The target is a transcriptional regulator of the AlpA family from Desulfuromonadales, and the sequence shown may be just one domain of it. Its binding site spans a loop, helical surfaces and a strand residue, mixing hydrophobic and charged side chains. The binder is a nanobody, numbered sequentially along its chain rather than by an antibody convention.

Target sequence: MKTQTRDNKNTETPATAEPFVSVKIAAEFLGIPENTCYKLALSRKVPSYKAGKLRRFKLSELAAWMESNRVAAGE

Starting nanobody: EVQLVESGGGLVQAGESLRLSCAASGSTEDILYYGWYRQPPGKQREGVAAILVGDRAFYAESVKGRFAISKANAKNTVYLQMNSLRPEDTAVYYCKVLGSYNSYWGQGTQVTVSS

Structure prediction before any mutation:
Amino acid sequence: MKTQTRDNKNTETPATAEPFVSVKIAAEFLGIPENTCYKLALSRKVPSYKAGKLRRFKLSELAAWMESNRVAAGE
Amino acid sequence: EVQLVESGGGLVQAGESLRLSCAASGSTEDILYYGWYRQPPGKQREGVAAILVGDRAFYAESVKGRFAISKANAKNTVYLQMNSLRPEDTAVYYCKVLGSYNSYWGQGTQVTVSS
Repeated sequence: MKTQTRDNKNTETPATAEPFVSVKIAAEFLGIPENTCYKLALSRKVPSYKAGKLRRFKLSELAAWMESNRVAAGE
Repeated sequence: EVQLVESGGGLVQAGESLRLSCAASGSTEDILYYGWYRQPPGKQREGVAAILVGDRAFYAESVKGRFAISKANAKNTVYLQMNSLRPEDTAVYYCKVLGSYNSYWGQGTQVTVSS
């Protein structure tokens, strides 16, 4: 999943009805420890939403964030 | 709760194709992500391909252009079409799904590619 190869993110925006996921699921999607995901959200380094004291996520936005952090080979 | 059953594995020769299936049952309305992972002999499990509920698909670089993920929403089934198979594609292939709060793994299906 971290090896994203499609270019759909520029032509397709998820509707506002996209379900949110918990920090546990966001971390599983990103392939990182849950505490790490939470710390990234607190420091505003990964897109998230506040629902009171909870942090929630949209998988489509996490995917776009990972693509924006891609480091091209041979730099 | 979601139950996942993988099928379609087997023994094939290099250059041939296989199609894996993962049938989901139970509370399938909550599924937001289907993923295929594999564990080669003696190695850690690695991601192969994934598809979001909005149909955006992702691939590992090692399989890009050879493998295709798709889903049949009416059957709650995700497929992995594996073309131009190589011996290094030999692995146990696992299906994983993510919902809003829970994730589930299938039991795996063996794919063996001989030279």

All structures and binding outcomes here are computed, and none is measured.

At the outset, the binder's Tyr33, Leu52 and Leu98 gather around target Phe29, while its Leu32 rests on target Pro19 and its Phe58 on target Ala63. Binder Lys96 and Ser103 make polar contacts with target Glu28, and binder Ser100 hydrogen-bonds to the target's loop. Every substitution is made in the binder, and each step starts from the best design so far.

The first step changes tyrosine 33 to methionine, leucine 52 to isoleucine and tyrosine 101 to glutamate, and is predicted to strengthen the interaction. Met33 in CDR1 and Ile52 in CDR2 keep their hold on target Phe29, though Ile52 gives up target Leu59. In CDR3, Tyr101 lay against target Ser22, whereas Glu101 forms a salt bridge with target Arg56. Binder Val53 also gains target Glu18, and Ser100 loses a hydrogen bond. The new charge pair is a plausible contributor, but its effect is not isolated. All three substitutions carry forward.

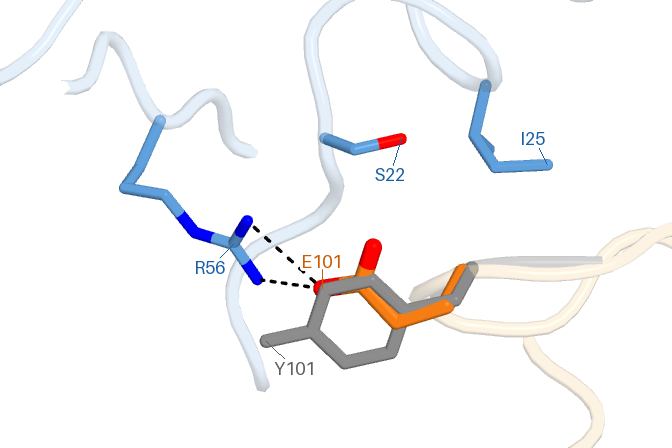
Tyrosine 101 to glutamate near target Ser22, Ile25 and Arg56, with the old side chain gray, the new one orange and target residues blue. The close-ups each come from a single predicted structure, whose polar contacts are dashed; the text goes by what most predictions agree on, which may be fewer bonds.

Changing valine 53 to alanine, glycine 54 to aspartate and asparagine 102 to aspartate is likely a setback. The shorter Ala53 loses the contact with target Glu18. Asp54 only grazes target Ser60, and Asp102 stays as loosely associated with target Lys24 and Ile25 as the asparagine was. The pose shifts, bringing binder Arg56 against target Ser60, but neither new charge finds a steady partner. The step is discarded.

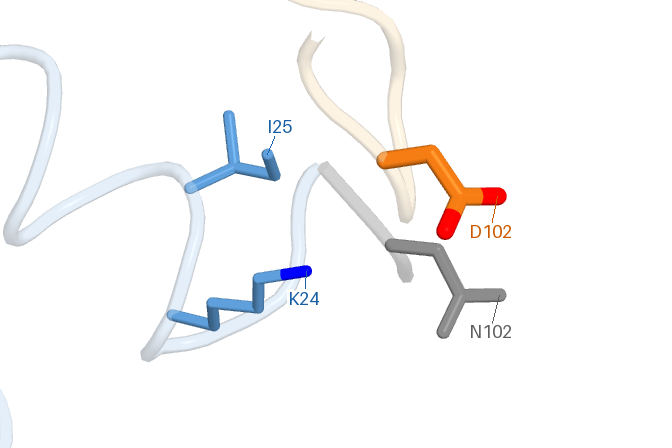
Asparagine 102 to aspartate beside target Lys24 and Ile25.

Relative to the best design so far, isoleucine 52 to leucine, phenylalanine 58 to aspartate and asparagine 102 to leucine greatly weaken the predicted association. No reliable pose emerges, and none is kept. Leu52 was accommodated in the starting design, so suspicion falls more on Asp58, which puts a charge where a ring covered target Phe29 and Ala63.

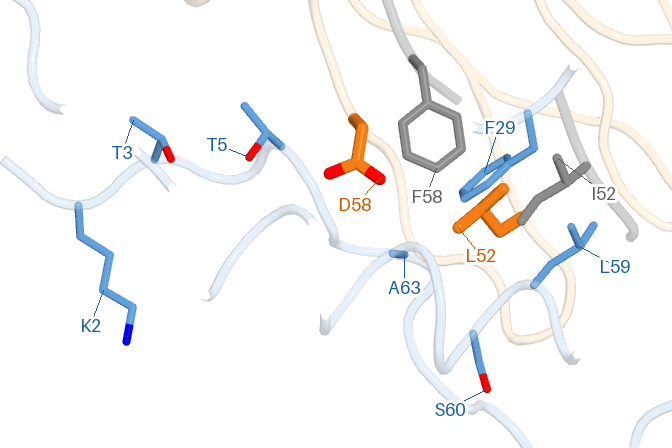
Isoleucine 52 to leucine and phenylalanine 58 to aspartate, with target Phe29, Leu59, Ser60 and Ala63.

The pairing of alanine 50 to glutamate with phenylalanine 58 to tyrosine is expected to weaken the interaction. Tyr58 retains target Ala63 but loses Phe29. Position 50, previously out of contact, now brings a carboxylate to the edge of that same target ring. Although Ile52 picks up target Ser60, added polarity around a hydrophobic patch may be costly. The pair is set aside.

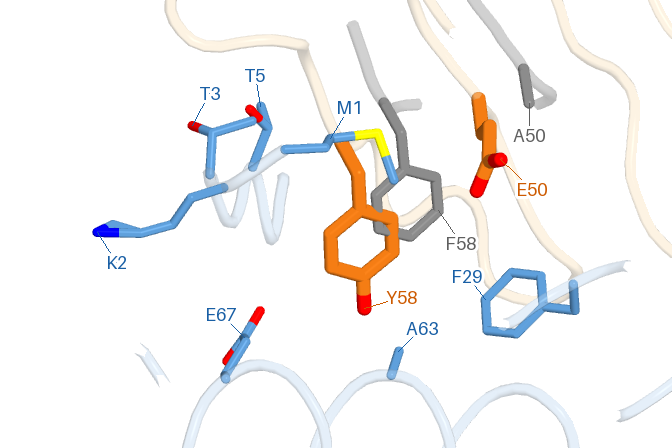
Phenylalanine 58 to tyrosine and alanine 50 to glutamate, with target Phe29, Ala63 and Glu67.

Aspartate 30 to serine with phenylalanine 58 to leucine is likely an improvement. Position 30 has no steady contact before or after. Leu58 packs against target Phe29 and Ala63 just as the phenylalanine did, so an aliphatic side chain can serve here. Elsewhere, Leu98 loses contact with target Glu28. These contacts do not explain the gain. Both substitutions join the best design so far.

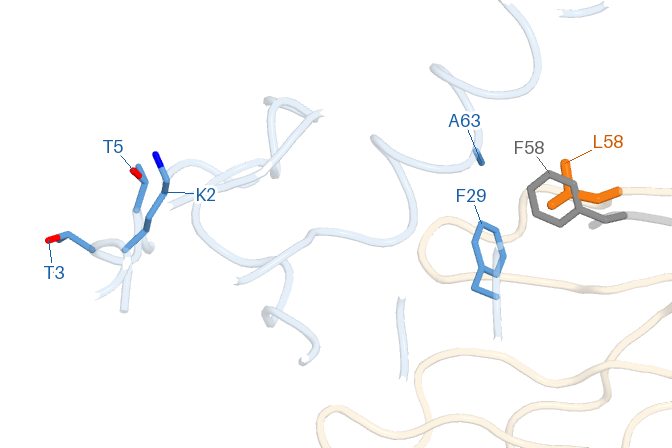
Phenylalanine 58 to leucine beside target Phe29 and Ala63.

Leucine 58 to phenylalanine, leucine 98 to methionine and serine 103 to asparagine together sharply weaken the modelled association. The binder has no dependable pose, and the step is dropped. Phe58 was tolerated earlier, which points toward the CDR3 changes: Leu98 fitted against target Ile25 and Phe29, and Ser103 hydrogen-bonded to target Glu28. Similar chemistry may not make up for a different shape.

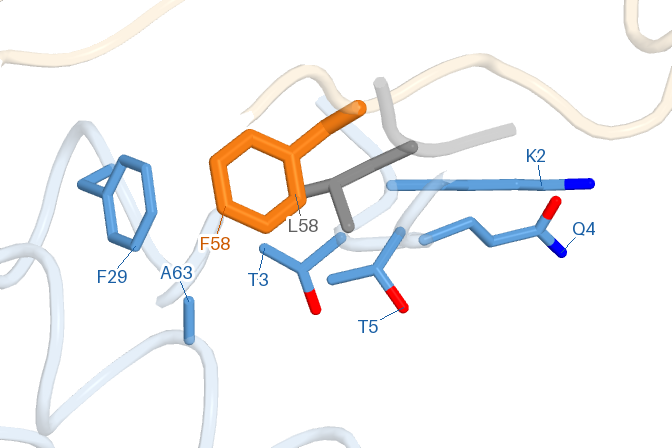
Leucine 58 to phenylalanine near target Phe29 and Ala63.

The combination of leucine 32 to tryptophan, isoleucine 52 to leucine and leucine 98 to valine is predicted to weaken the interaction severely. With no trustworthy pose, the cause is a matter of inference. Tryptophan may crowd the space beside target Pro19, while valine may be too short to span target Ile25 and Phe29. None is retained.

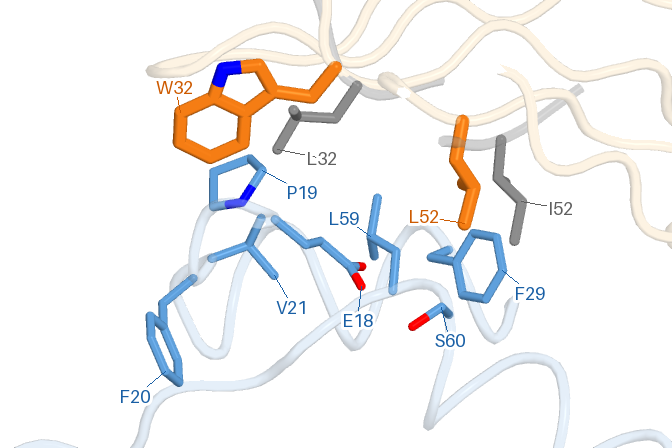
Leucine 32 to tryptophan and isoleucine 52 to leucine, with target Pro19, Phe29 and Leu59.

Changing leucine 32 to phenylalanine, leucine 58 to phenylalanine and leucine 98 to threonine is likely a major setback. Again the complex cannot be placed with confidence. A ring at position 32 adds bulk by target Pro19, and threonine offers target Ile25 and Phe29 a smaller, more polar partner. Either could be responsible, and the three leucines stay.

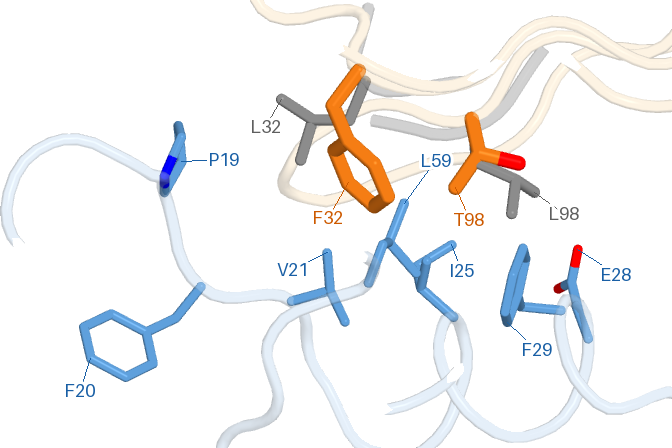
Leucine 32 to phenylalanine and leucine 98 to threonine, laid onto the earlier pose, with target Pro19, Ile25 and Phe29.

Against the best design so far, valine 53 to alanine, leucine 58 to proline and serine 103 to glycine greatly weaken the computed association. No convincing pose remains. Alanine shortens the side chain that met target Glu18, proline may distort the backbone near target Phe29, and glycine lacks the hydroxyl that bonded to target Glu28. The step is rejected.

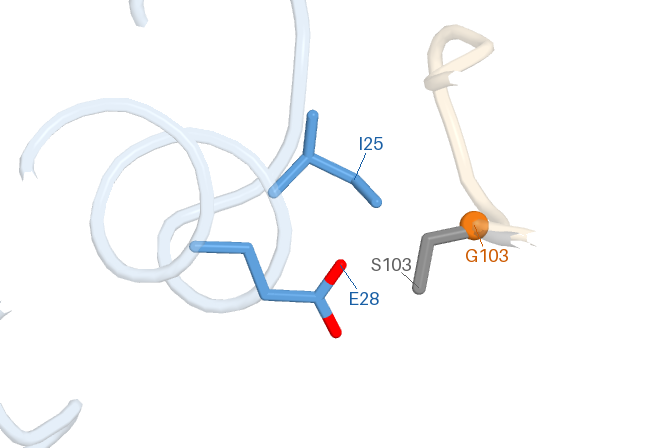
Serine 103 to glycine beside target Ile25 and Glu28.

Together, glutamate 29 to serine, leucine 32 to alanine and glycine 99 to serine are predicted to strengthen the interaction. Ser29 now brushes target Pro19, and Ser99, like the glycine, only skims target Val21 and Ile25. Despite its size, Ala32 keeps target Pro19 and adds Leu59. Binder Ile52 and Asp55 gain target Ser60, Val53 moves from target Glu18 to Pro19, and Leu58 lets go of target Ala63. A smaller residue at 32 may let the surfaces settle closer, although the credit cannot be divided. This becomes the best design so far.

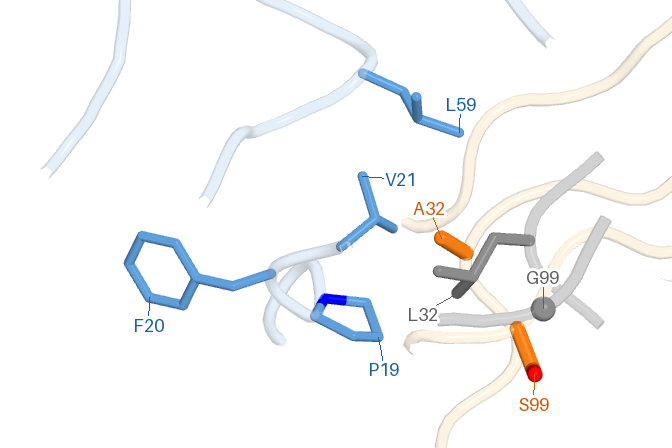
Leucine 32 to alanine and glycine 99 to serine, with target Pro19, Phe20, Val21 and Leu59.

Isoleucine 52 to asparagine with serine 100 to methionine is likely a large setback. The pose becomes uncertain, and neither is kept. Ile52 was packing against target Phe29, Leu59 and Ser60, a largely hydrophobic surface that an amide would suit poorly. Methionine also removes the hydroxyl with which Ser100 could bond to the backbone of target Phe20.

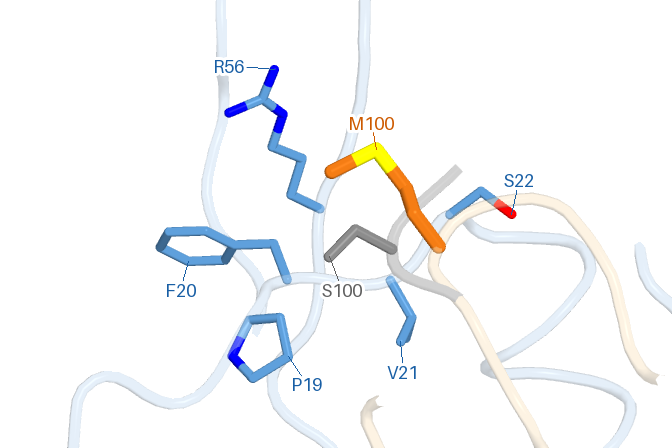
Serine 100 to methionine beside target Pro19, Phe20, Val21 and Ser22.

Isoleucine 52 to proline and serine 100 to proline also weaken the predicted association greatly. Here a pose survives. Pro100 keeps the backbone-mediated bonds to target Ser22 but loses the bond to Phe20. Pro52 makes only glancing contact with target Leu59 and leaves Phe29 and Ser60. Binder Val53 and Leu98 each lose a contact, while Glu101 gains a backbone hydrogen bond to target Lys24. The lost packing seems the likeliest cost, and the step is discarded.

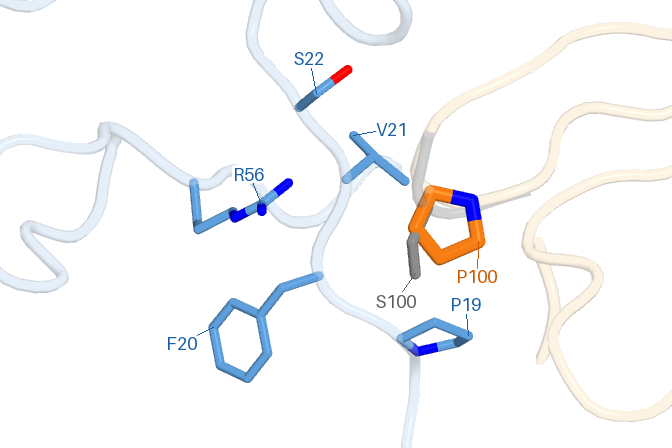
Serine 100 to proline beside target Pro19, Phe20, Val21 and Ser22.

Serine 100 to isoleucine with asparagine 102 to aspartate is expected to leave the interaction essentially alone. Ile100 preserves the backbone bonds to target Ser22 and trades the Phe20 hydrogen bond for packing on target Pro19, so the serine hydroxyl appears dispensable. Asp102 now forms a salt bridge with target Lys24, but Ala32 loses target Leu59. Gains and losses may cancel, and the best design so far stands.

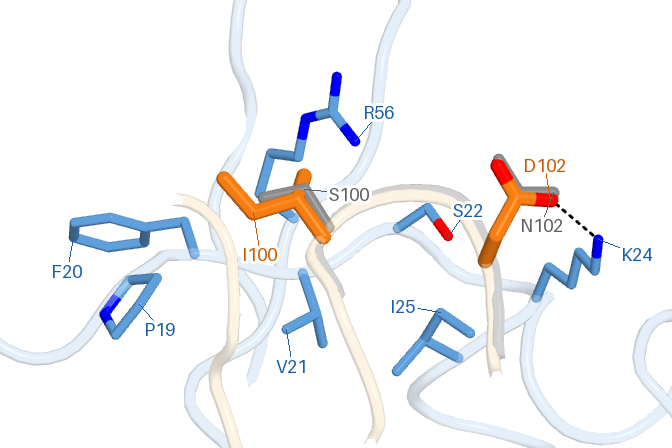
Serine 100 to isoleucine and asparagine 102 to aspartate, with target Pro19, Ser22 and Lys24.

Serine 99 to tryptophan with asparagine 102 to isoleucine is likely a severe setback. No credible pose is found. Both original residues made only light contact, Ser99 with target Val21 and Ile25, and Asn102 with target Lys24 and Ile25. Light contact need not mean spare room, and the indole in particular may not fit. The pair is dropped.

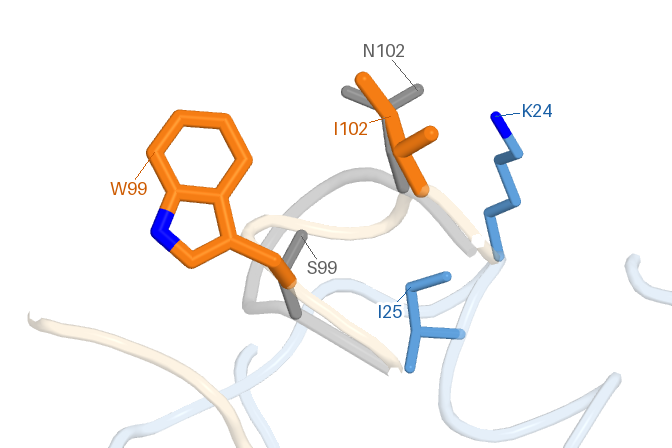
Asparagine 102 to isoleucine and serine 99 to tryptophan, laid onto the earlier pose, with target Lys24 and Ile25.

Compared with the best design so far, serine 30 to threonine, glutamate 101 to isoleucine and serine 103 to phenylalanine greatly weaken the modelled association. The binder cannot be positioned reliably. Ser30 only brushed target Pro19, but the other two substitutions remove the polar partners of target Arg56 and Glu28, perhaps leaving those charges against hydrocarbon. None carries forward.

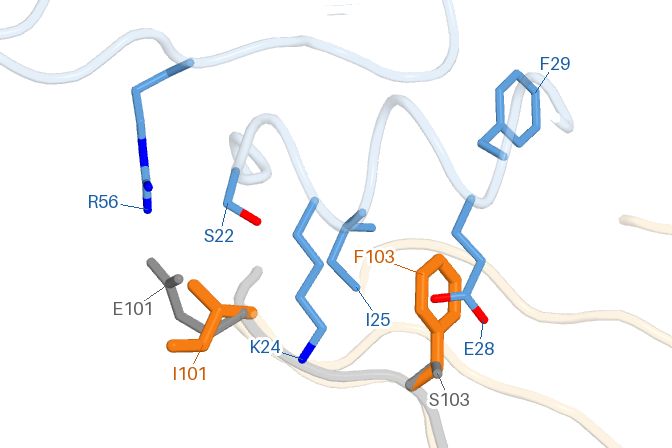
Glutamate 101 to isoleucine and serine 103 to phenylalanine, laid onto the earlier pose, with target Glu28 and Arg56.

The set of isoleucine 52 to lysine, aspartate 55 to histidine and glutamate 101 to tyrosine is predicted to weaken the interaction drastically, and it too yields no secure pose. Lysine brings a charge toward target Phe29 and Leu59, histidine alters the contact with target Ser60, and tyrosine forfeits the salt bridge to target Arg56. Since the starting design accommodated Tyr101, Lys52 is the stronger suspect. The step is rejected.

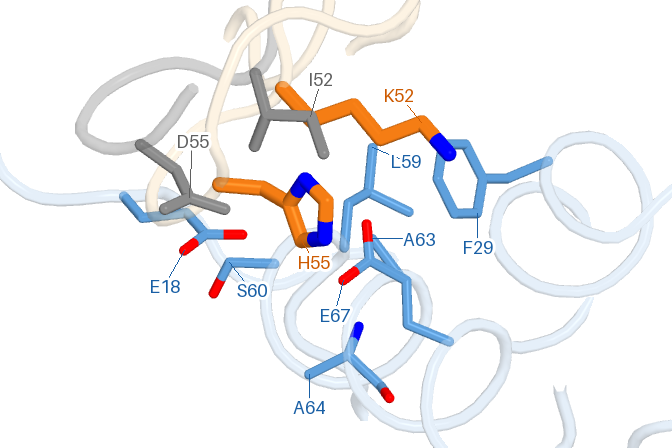
Isoleucine 52 to lysine and aspartate 55 to histidine, laid onto the earlier pose, with target Phe29, Leu59 and Ser60.

The best design overall carries Ser29, Ser30, Ala32, Met33, Ile52, Leu58, Ser99 and Glu101. It is predicted to bind far better than the starting nanobody, though its modelled interface is only moderately confident.

Final nanobody: EVQLVESGGGLVQAGESLRLSCAASGSTSSIAMYGWYRQPPGKQREGVAAIIVGDRALYAESVKGRFAISKANAKNTVYLQMNSLRPEDTAVYYCKVLSSENSYWGQGTQVTVSS

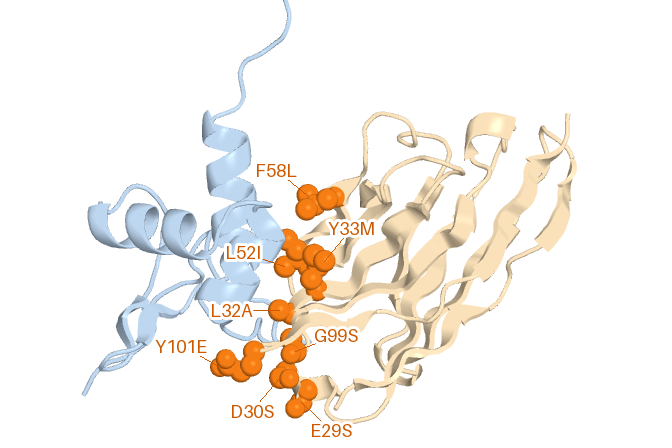
The whole final complex, with the target pale blue, the binder pale orange and side chains that differ from the start as orange spheres.

For this target, the predictions favor a hydrophobic center around its Phe29, Ile25 and Leu59, covered by the binder's Met33, Ile52, Leu58 and Leu98. Beside target Pro19, they favor a small residue at binder position 32, supported by Val53. Polar pairs surround this center: binder Lys96 and Ser103 with target Glu28, binder Glu101 with target Arg56, and binder Arg56 with target Glu67. Binder position 100 bonds to target Ser22 through its backbone and allows some side-chain variation.

The predictions disfavor designs with polar residues or proline at binder positions 52 and 58, aromatic bulk at 32 or 99, or replacements for Leu98 and Ser103. Because these substitutions all came in combinations, each is a caution rather than an isolated effect.